Side-chain replacements in a minibinder against a Burkholderia helix-turn-helix protein

Our target was a helix-turn-helix domain-containing protein from the Burkholderia cepacia complex.

The target sequence: MAKPKKGRRASSSRDPGGFVAIPWTVLDSDAYQSLSHPARSLLLEIARQYHGDDNGRMIATLAHLKPRGWTSNDTIQRAKQELIDAGLIFETVKGCRPHKASWYATTWWALDKLDGYDAGASAGFVRGAYLHARVEKSRPLLRQTVQGSAELHRDAV

The starting minibinder: MYEIILLSQDNNAETYKTGVTLEEAIQEAFKAGYKRSDFKELPYGNYAVQSEDRKFKYDTFILKEEQ

A model of the two together, with the target as the first chain:
Amino acid sequence: MAKPKKGRRASSSRDPGGFVAIPWTVLDSDAYQSLSHPARSLLLEIARQYHGDDNGRMIATLAHLKPRGWTSNDTIQRAKQELIDAGLIFETVKGCRPHKASWYATTWWALDKLDGYDAGASAGFVRGAYLHARVEKSRPLLRQTVQGSAELHRDAV
Amino acid sequence: MYEIILLSQDNNAETYKTGVTLEEAIQEAFKAGYKRSDFKELPYGNYAVQSEDRKFKYDTFILKEEQ
């Protein structure tokens, strides 16, 4: 007996498999608005790891992100630093190369009580930390100066 | 001068006061029932006032220095 194929009726209001919940107060914050596009993408990759009880164990290693389309550790590290400076993620474990990944929490969920945090991590975590962030003005003059120097045949400065 | 931002448990944020001194902002947190031990330092001279025990009317104050 052939089972009826589940129809492609648009009666499903969403695709299966869950979703990432990000509050509007995050998306509308100066912290979020100040992020580069890579940092916004990294925030999604970190937030995707949340299962409801593990905020504080997210990772952002090249090994984890490479199958997901990231190619440069330098890009990841700059994006990660943007997120930390903006108060959108918090480092709960400082990793150690080559075998220990750093751990992160997003700051719009409570920090979950998990084994293995660095000493003082729970005391330092602030839900809502991203609300302190300021929009930092870009410095296009510095970029223009470096670009002008590049006419010297790409010598590193 | 400081802005006081309220953050609720369900992640709604709103400005409560602006143009207050830090001492005035601290007194507002005390009026709301927070203790000195509930204060945490944030970058740039900012503060968060939070209690894990959740019996306070507001779960978080952010004391943010104005530009």

Nothing was measured in a lab, so every structure and outcome here was a computed prediction.

1. For predicted binding to the target, D59F was highly detrimental. The binder's D59, on strand 5, had formed a salt bridge with the target's R127, and with phenylalanine there, the complex could not be modelled reliably. That arginine presumably needed a negative partner, which an aromatic ring could not supply. The starting design remained the parent sequence.

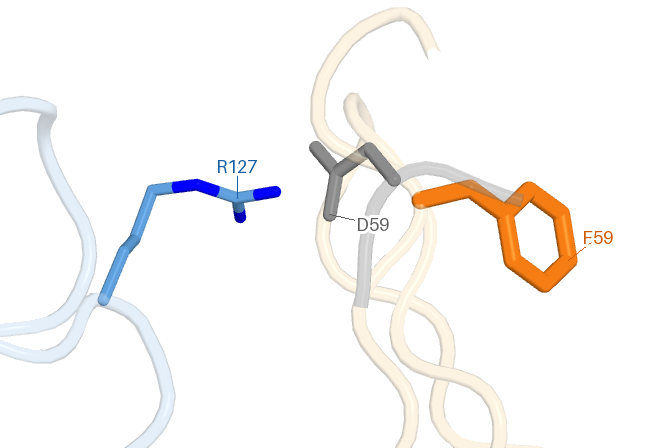
D59F beside the target's R127, with the old side chain in gray, the new one in orange and the target in blue. Here and below, any dashes link polar atoms that lie close in one sampled model; the text follows the consensus of the predictions, so the two can differ.

2. The short version for Q67M: likely little change in binding. The binder's C-terminal residue rested against the target's R134 whether it was glutamine or methionine, so the amide seemed dispensable. The binder's N46 picked up a hydrogen bond to the backbone of target H132, without evident benefit, and we kept the parent sequence.

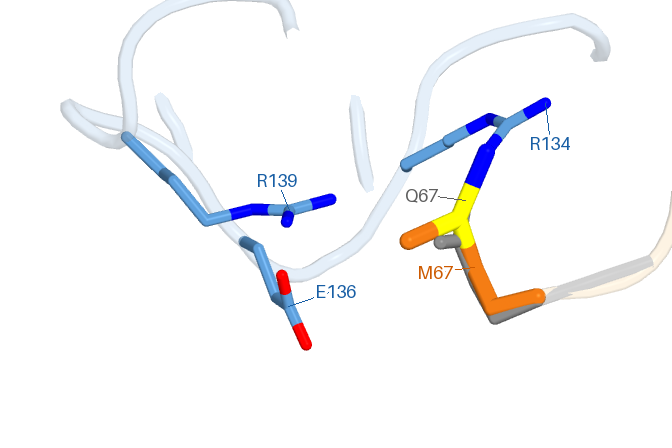
Q67M with the target's R134, E136 and R139.

3. Given L7M, the binder was expected to bind the target far worse. Its L7, on strand 1, had nestled against the target's R127 and L131, whereas the mutant found no convincing placement. Methionine is also hydrophobic, but longer and unbranched, so I would infer that shape mattered here. The leucine stayed.

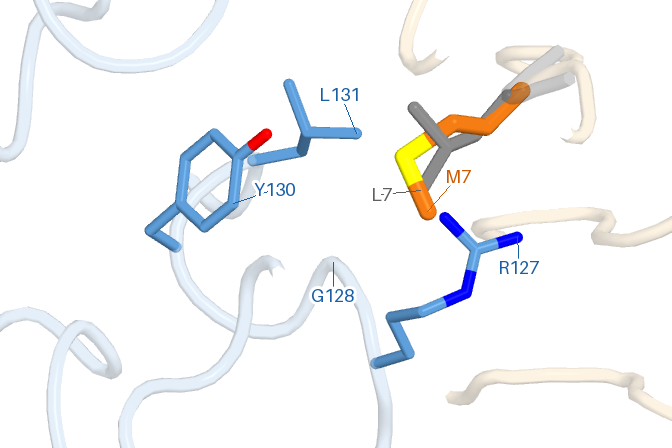
L7M with the target's R127, G128, Y130 and L131.

4. Edited by N12E+E14I, the binder was predicted to bind more strongly. Both positions lay on its strand 2. Residue 12 only grazed the target's T25, before and after, and residue 14 had no lasting contact in either form. The binder's A13 even lost its packing on target L131, so the contacts did not explain the gain. Isoleucine does suit a strand, but we could not credit either replacement alone. This mutant became the parent sequence.

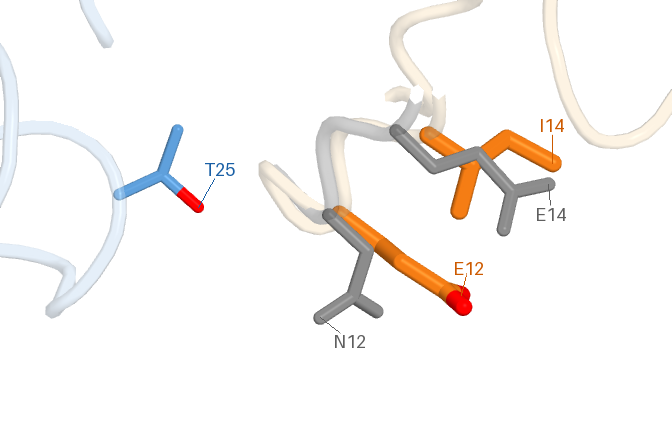
N12E+E14I with the target's T25.

5. For modelled binding, F30Y+L42Y was detrimental. Position 30, in the binder's helix, made no stable target contact with either ring. On strand 3, L42 had sat against the target's V126, A129 and H132, and tyrosine kept only the latter two. The binder shifted, its P43 left H132, and its K64 lost a hydrogen bond to the backbone of target A133. The larger ring at 42 may have fitted poorly, though the pair could not establish that. We kept neither replacement.

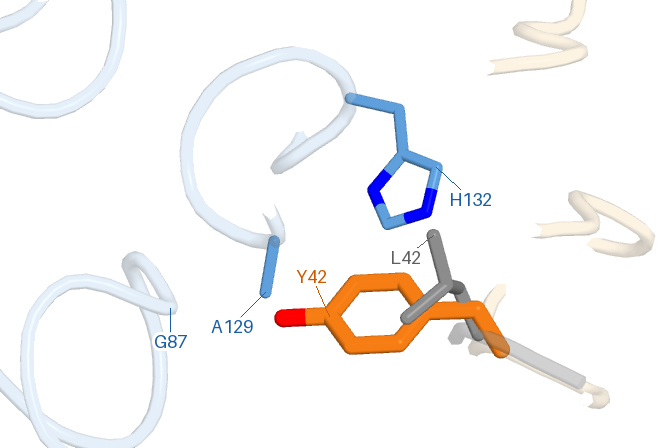
L42Y with the target's G87, A129 and H132.

6. The short version for Y44N: likely better binding. Tyrosine in this binder loop had leaned on the target's H132, while asparagine made no persistent contact. Meanwhile, the binder's K64 gained a hydrogen bond to the backbone of target L131. So giving up a contact could help, perhaps because removing the ring let its neighbours settle more closely. We carried Y44N into the parent sequence.

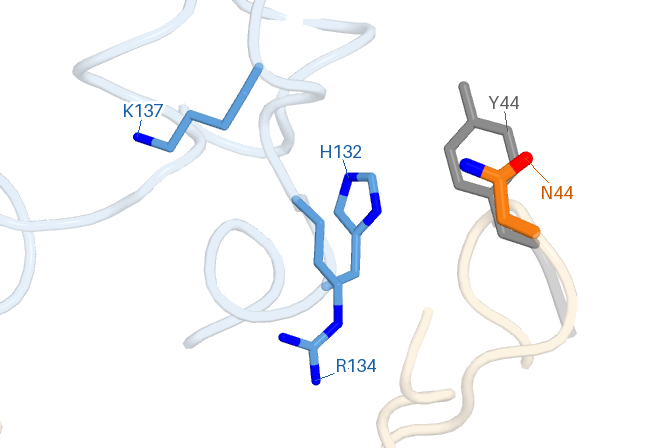
Y44N with the target's H132, R134 and K137.

7. Given F30Y+L42Y again, now alongside N44, the binder was expected to bind far worse. In the parent sequence, F30 had no regular target partner and L42 packed against the target's V126, A129 and H132. This time the mutant had no dependable bound arrangement, so the smaller residue at 44 had apparently not made room for the pair. We set it aside.

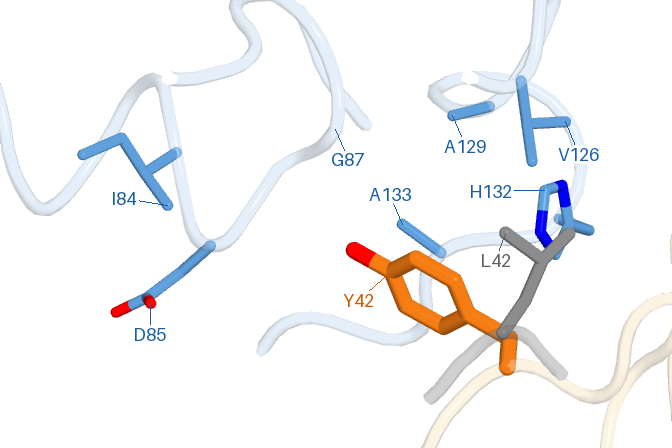
L42Y with nearby target residues, including V126, A129 and H132.

8. Edited by P43Q+K64H, the binder was predicted to bind much less strongly. Its P43, on strand 3, had packed on the target's H132; glutamine instead hydrogen-bonded to the backbone of target I84 and D85. On strand 5, histidine retained K64's packing on target H132 and its bond to the A133 backbone, but traded the L131 backbone bond for one to H132, and packed on A133 instead of R134. The binder moved, and its N46 stopped packing on H132. Proline's rigidity or lysine's reach may have been missed, even though that lysine sat near the like-charged R134. Both original residues stayed.

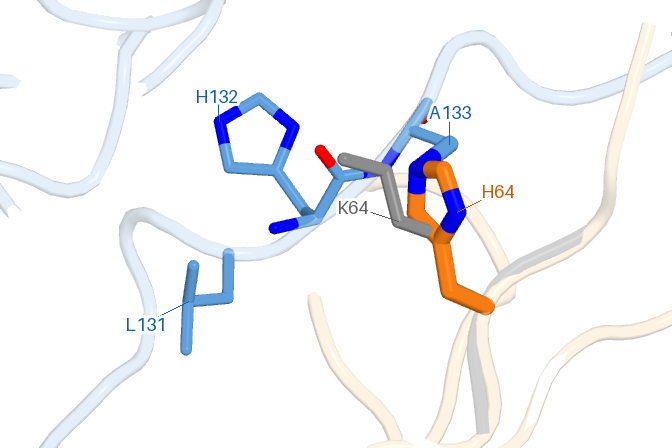
K64H with the target's L131, H132 and A133.

9. For predicted binding, V20I+F30L was about neutral. These binder positions, on strand 2 and in the helix, remained hydrophobic and had no consistent target contact before or after. The binder did move, bringing its Y16 onto the target's L152 and its F56 onto the target's H153, but the added packing brought no clear advantage. The parent sequence stood.

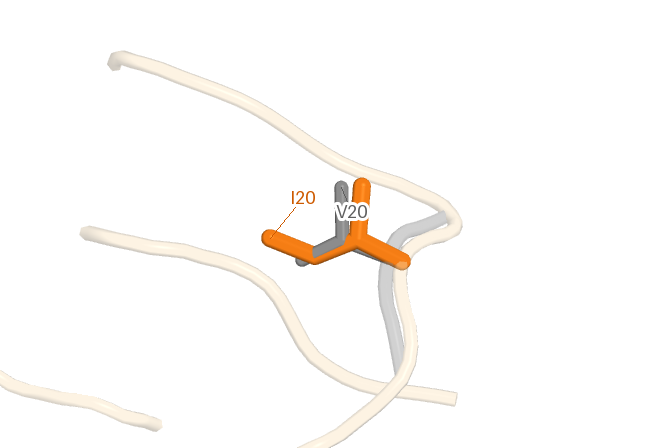
V20I, with no target residue close enough to be drawn.

10. The short version for L42Y alone: likely far worse binding. Where the binder's leucine had fitted against the target's V126, A129 and H132, tyrosine left no trustworthy model of the complex. That made this replacement sufficient for a large loss, without F30Y. The patch seemed to prefer a compact aliphatic side chain to a bulky ring with a hydroxyl, and we retained L42.

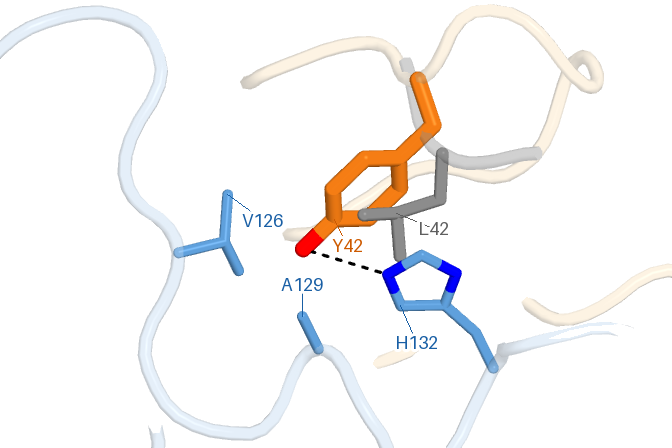
L42Y with the target's V126, A129 and H132.

11. Given N46Y, the binder was expected to bind far worse. Its N46, on strand 4, had both touched the target's H132 and hydrogen-bonded to that residue's backbone. The tyrosine mutant could not be placed with any certainty. Together with positions 42 and 44, this suggested that tyrosine was a poor fit around H132. We kept the asparagine.

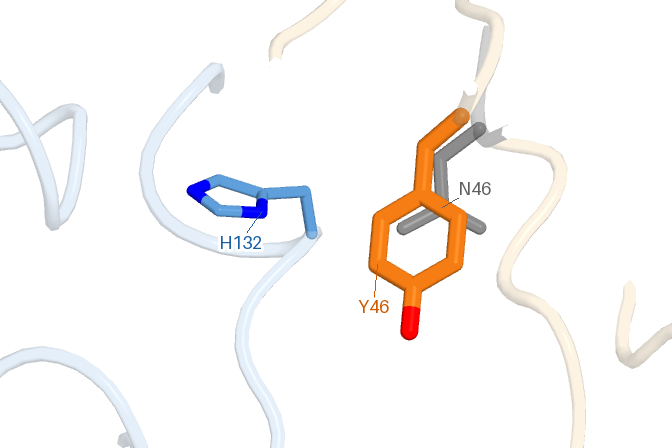
N46Y beside the target's H132.

12. Edited by Y34F+R36E, the binder was predicted to bind more strongly. Neither of these loop positions held a steady target contact, before or after. Yet the binder repositioned and engaged through strand 2: its A13 regained target L131, its T15 hydrogen-bonded to the backbone of target L141, and its Y16 packed on target V146. The effect seemed indirect. Reversing a charge might have suited this arginine-rich target, or losing a hydroxyl might have adjusted the fold, but the two were never separated. Both joined the parent sequence.

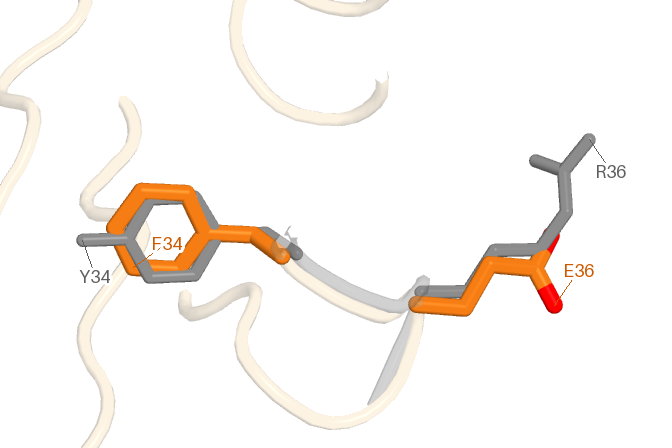
Y34F+R36E, with no target residue close enough to be drawn.

13. For modelled binding, L7V was highly detrimental. The shorter valine only brushed the target's R127 and L131, where leucine had packed. As the binder moved, its E3 lost a salt bridge to target R134, its T15 lost the bond to target L141, and its A32 lost a backbone hydrogen bond to target H153. Recall that methionine had also fared badly: this site appeared to need both leucine's length and its branching. L7 stayed.

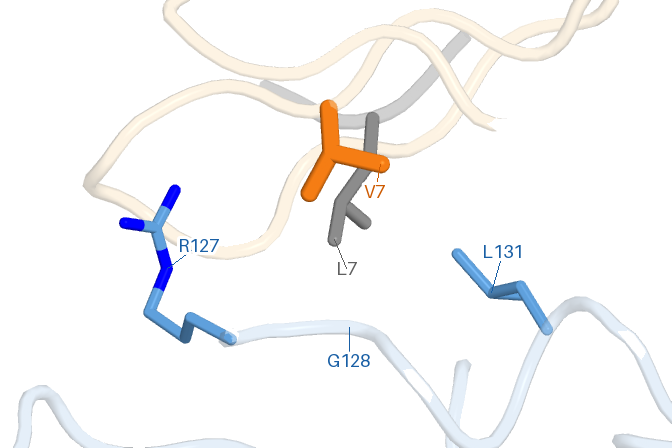
L7V with the target's R127, G128 and L131.

14. The short version for P43K+Q67R: likely far worse binding. The binder's residue 43 exchanged packing on target H132 for a salt bridge with target D85, while residue 67 only skimmed target R134 in either form. The binder shifted and its A13 met target T25, but its E3, T15 and Y16 lost their holds on the target's R134, L141 and V146. As with glutamine earlier, reaching toward D85 accompanied a loss, although proline was never replaced alone. We discarded this mutant.

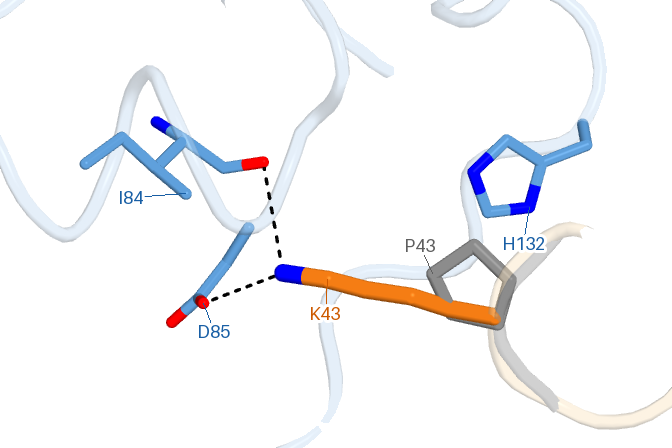
P43K with the target's I84, D85 and H132.

15. Given S8K, the binder was expected to bind far worse. This strand 1 position kept its main-chain hydrogen bond to the target's R127. In the shifted complex, the binder's Q9 and D59 added contacts with R127, and its Q50 bonded to the backbone of target F125. However, its T15, Y16 and A32 let go of the target's L141, V146 and H153. A long, positive side chain may have been awkward near this basic surface. We kept serine.

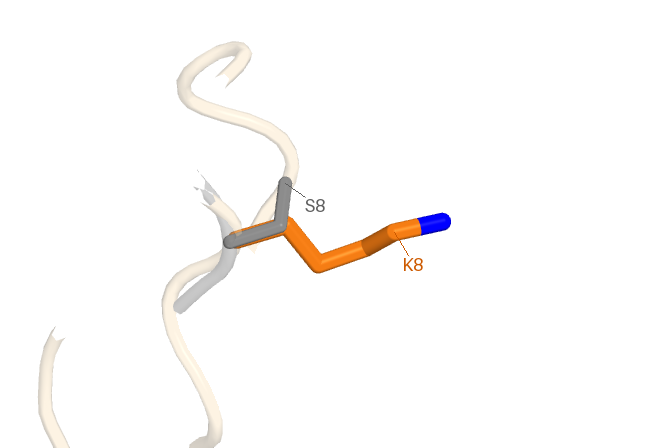
S8K, with no target residue close enough to be drawn.

16. Edited by T60S+I62L, the binder was predicted to bind much less strongly. On its strand 5, residue 60 stayed at the fringe of target R127, and residue 62 kept its packing on target L131 while adding H132. But the binder moved, again separating its E3, T15 and Y16 from the target's R134, L141 and V146. Both replacements removed beta-branching, which may have loosened the strand, though I could not apportion the loss. The parent sequence was unchanged.

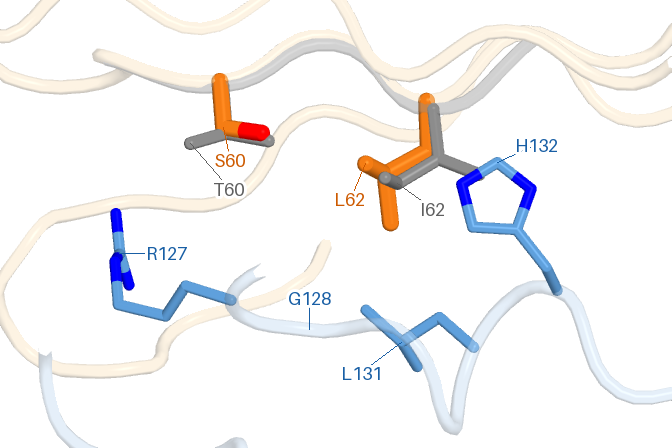
T60S+I62L with the target's R127, G128, L131 and H132.

17. For predicted binding, Y16N+K55R was highly detrimental. The binder's Y16 had lain against the target's V146, and its loop residue K55 had shared a main-chain hydrogen bond with the target's R154. No credible complex emerged for the mutant. Since arginine preserved both the charge and the backbone, I would suspect the missing aromatic ring, but that was not tested alone. We kept neither replacement.

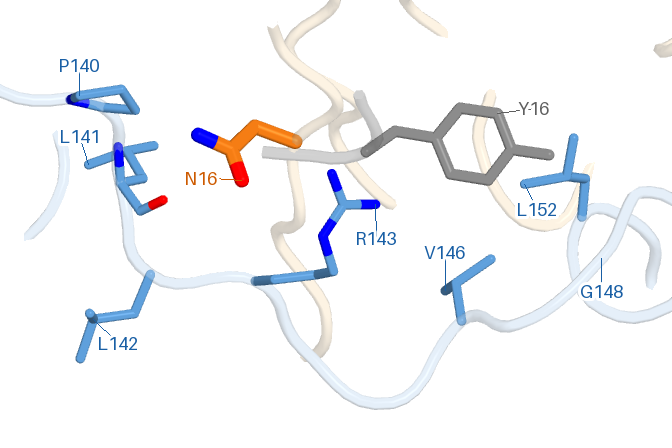
Y16N with nearby target residues, including L141, V146 and L152.

The best design overall was therefore mutant 12, carrying N12E+E14I+Y34F+R36E+Y44N. It had a confidently modelled interface and was predicted to bind far better than the starting design.

Its sequence: MYEIILLSQDNEAITYKTGVTLEEAIQEAFKAGFKESDFKELPNGNYAVQSEDRKFKYDTFILKEEQ

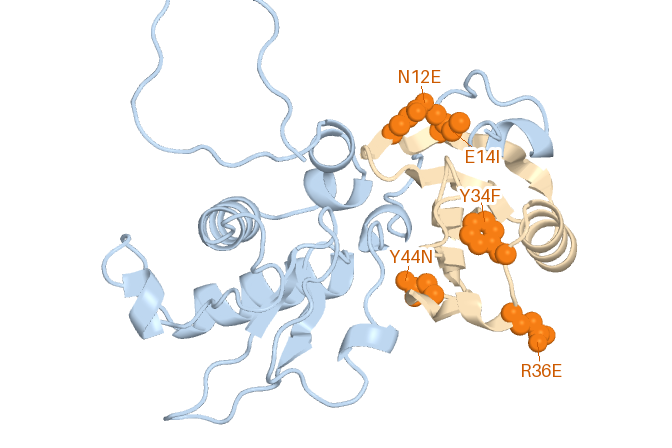
The whole final complex, with the target in pale blue, the binder in pale orange and the side chains that differ from the start as orange spheres.

So what did this target want? The predictions favored a close fit along its stretch from V126 to R134. On the binder, that meant an acid at 59 for target R127, leucine at 7 against R127 and L131, leucine at 42 against V126, A129 and H132, and a small side chain at 8 and 46. With less certainty, because they changed only in pairs, they favored proline at 43, lysine at 64 and beta-branched residues at 60 and 62.

The best model also engaged the target's C-terminal region, with the binder's E3 at R134, T15 at L141, an aromatic Y16 at V146, and residues 54 to 58 along L152 to R154. The gains came from replacements outside the central contacts, which together made the binder more negative. The predictions argued against tyrosines crowding target H132, lysine at binder position 8, and trading the existing fit for new contacts near target D85.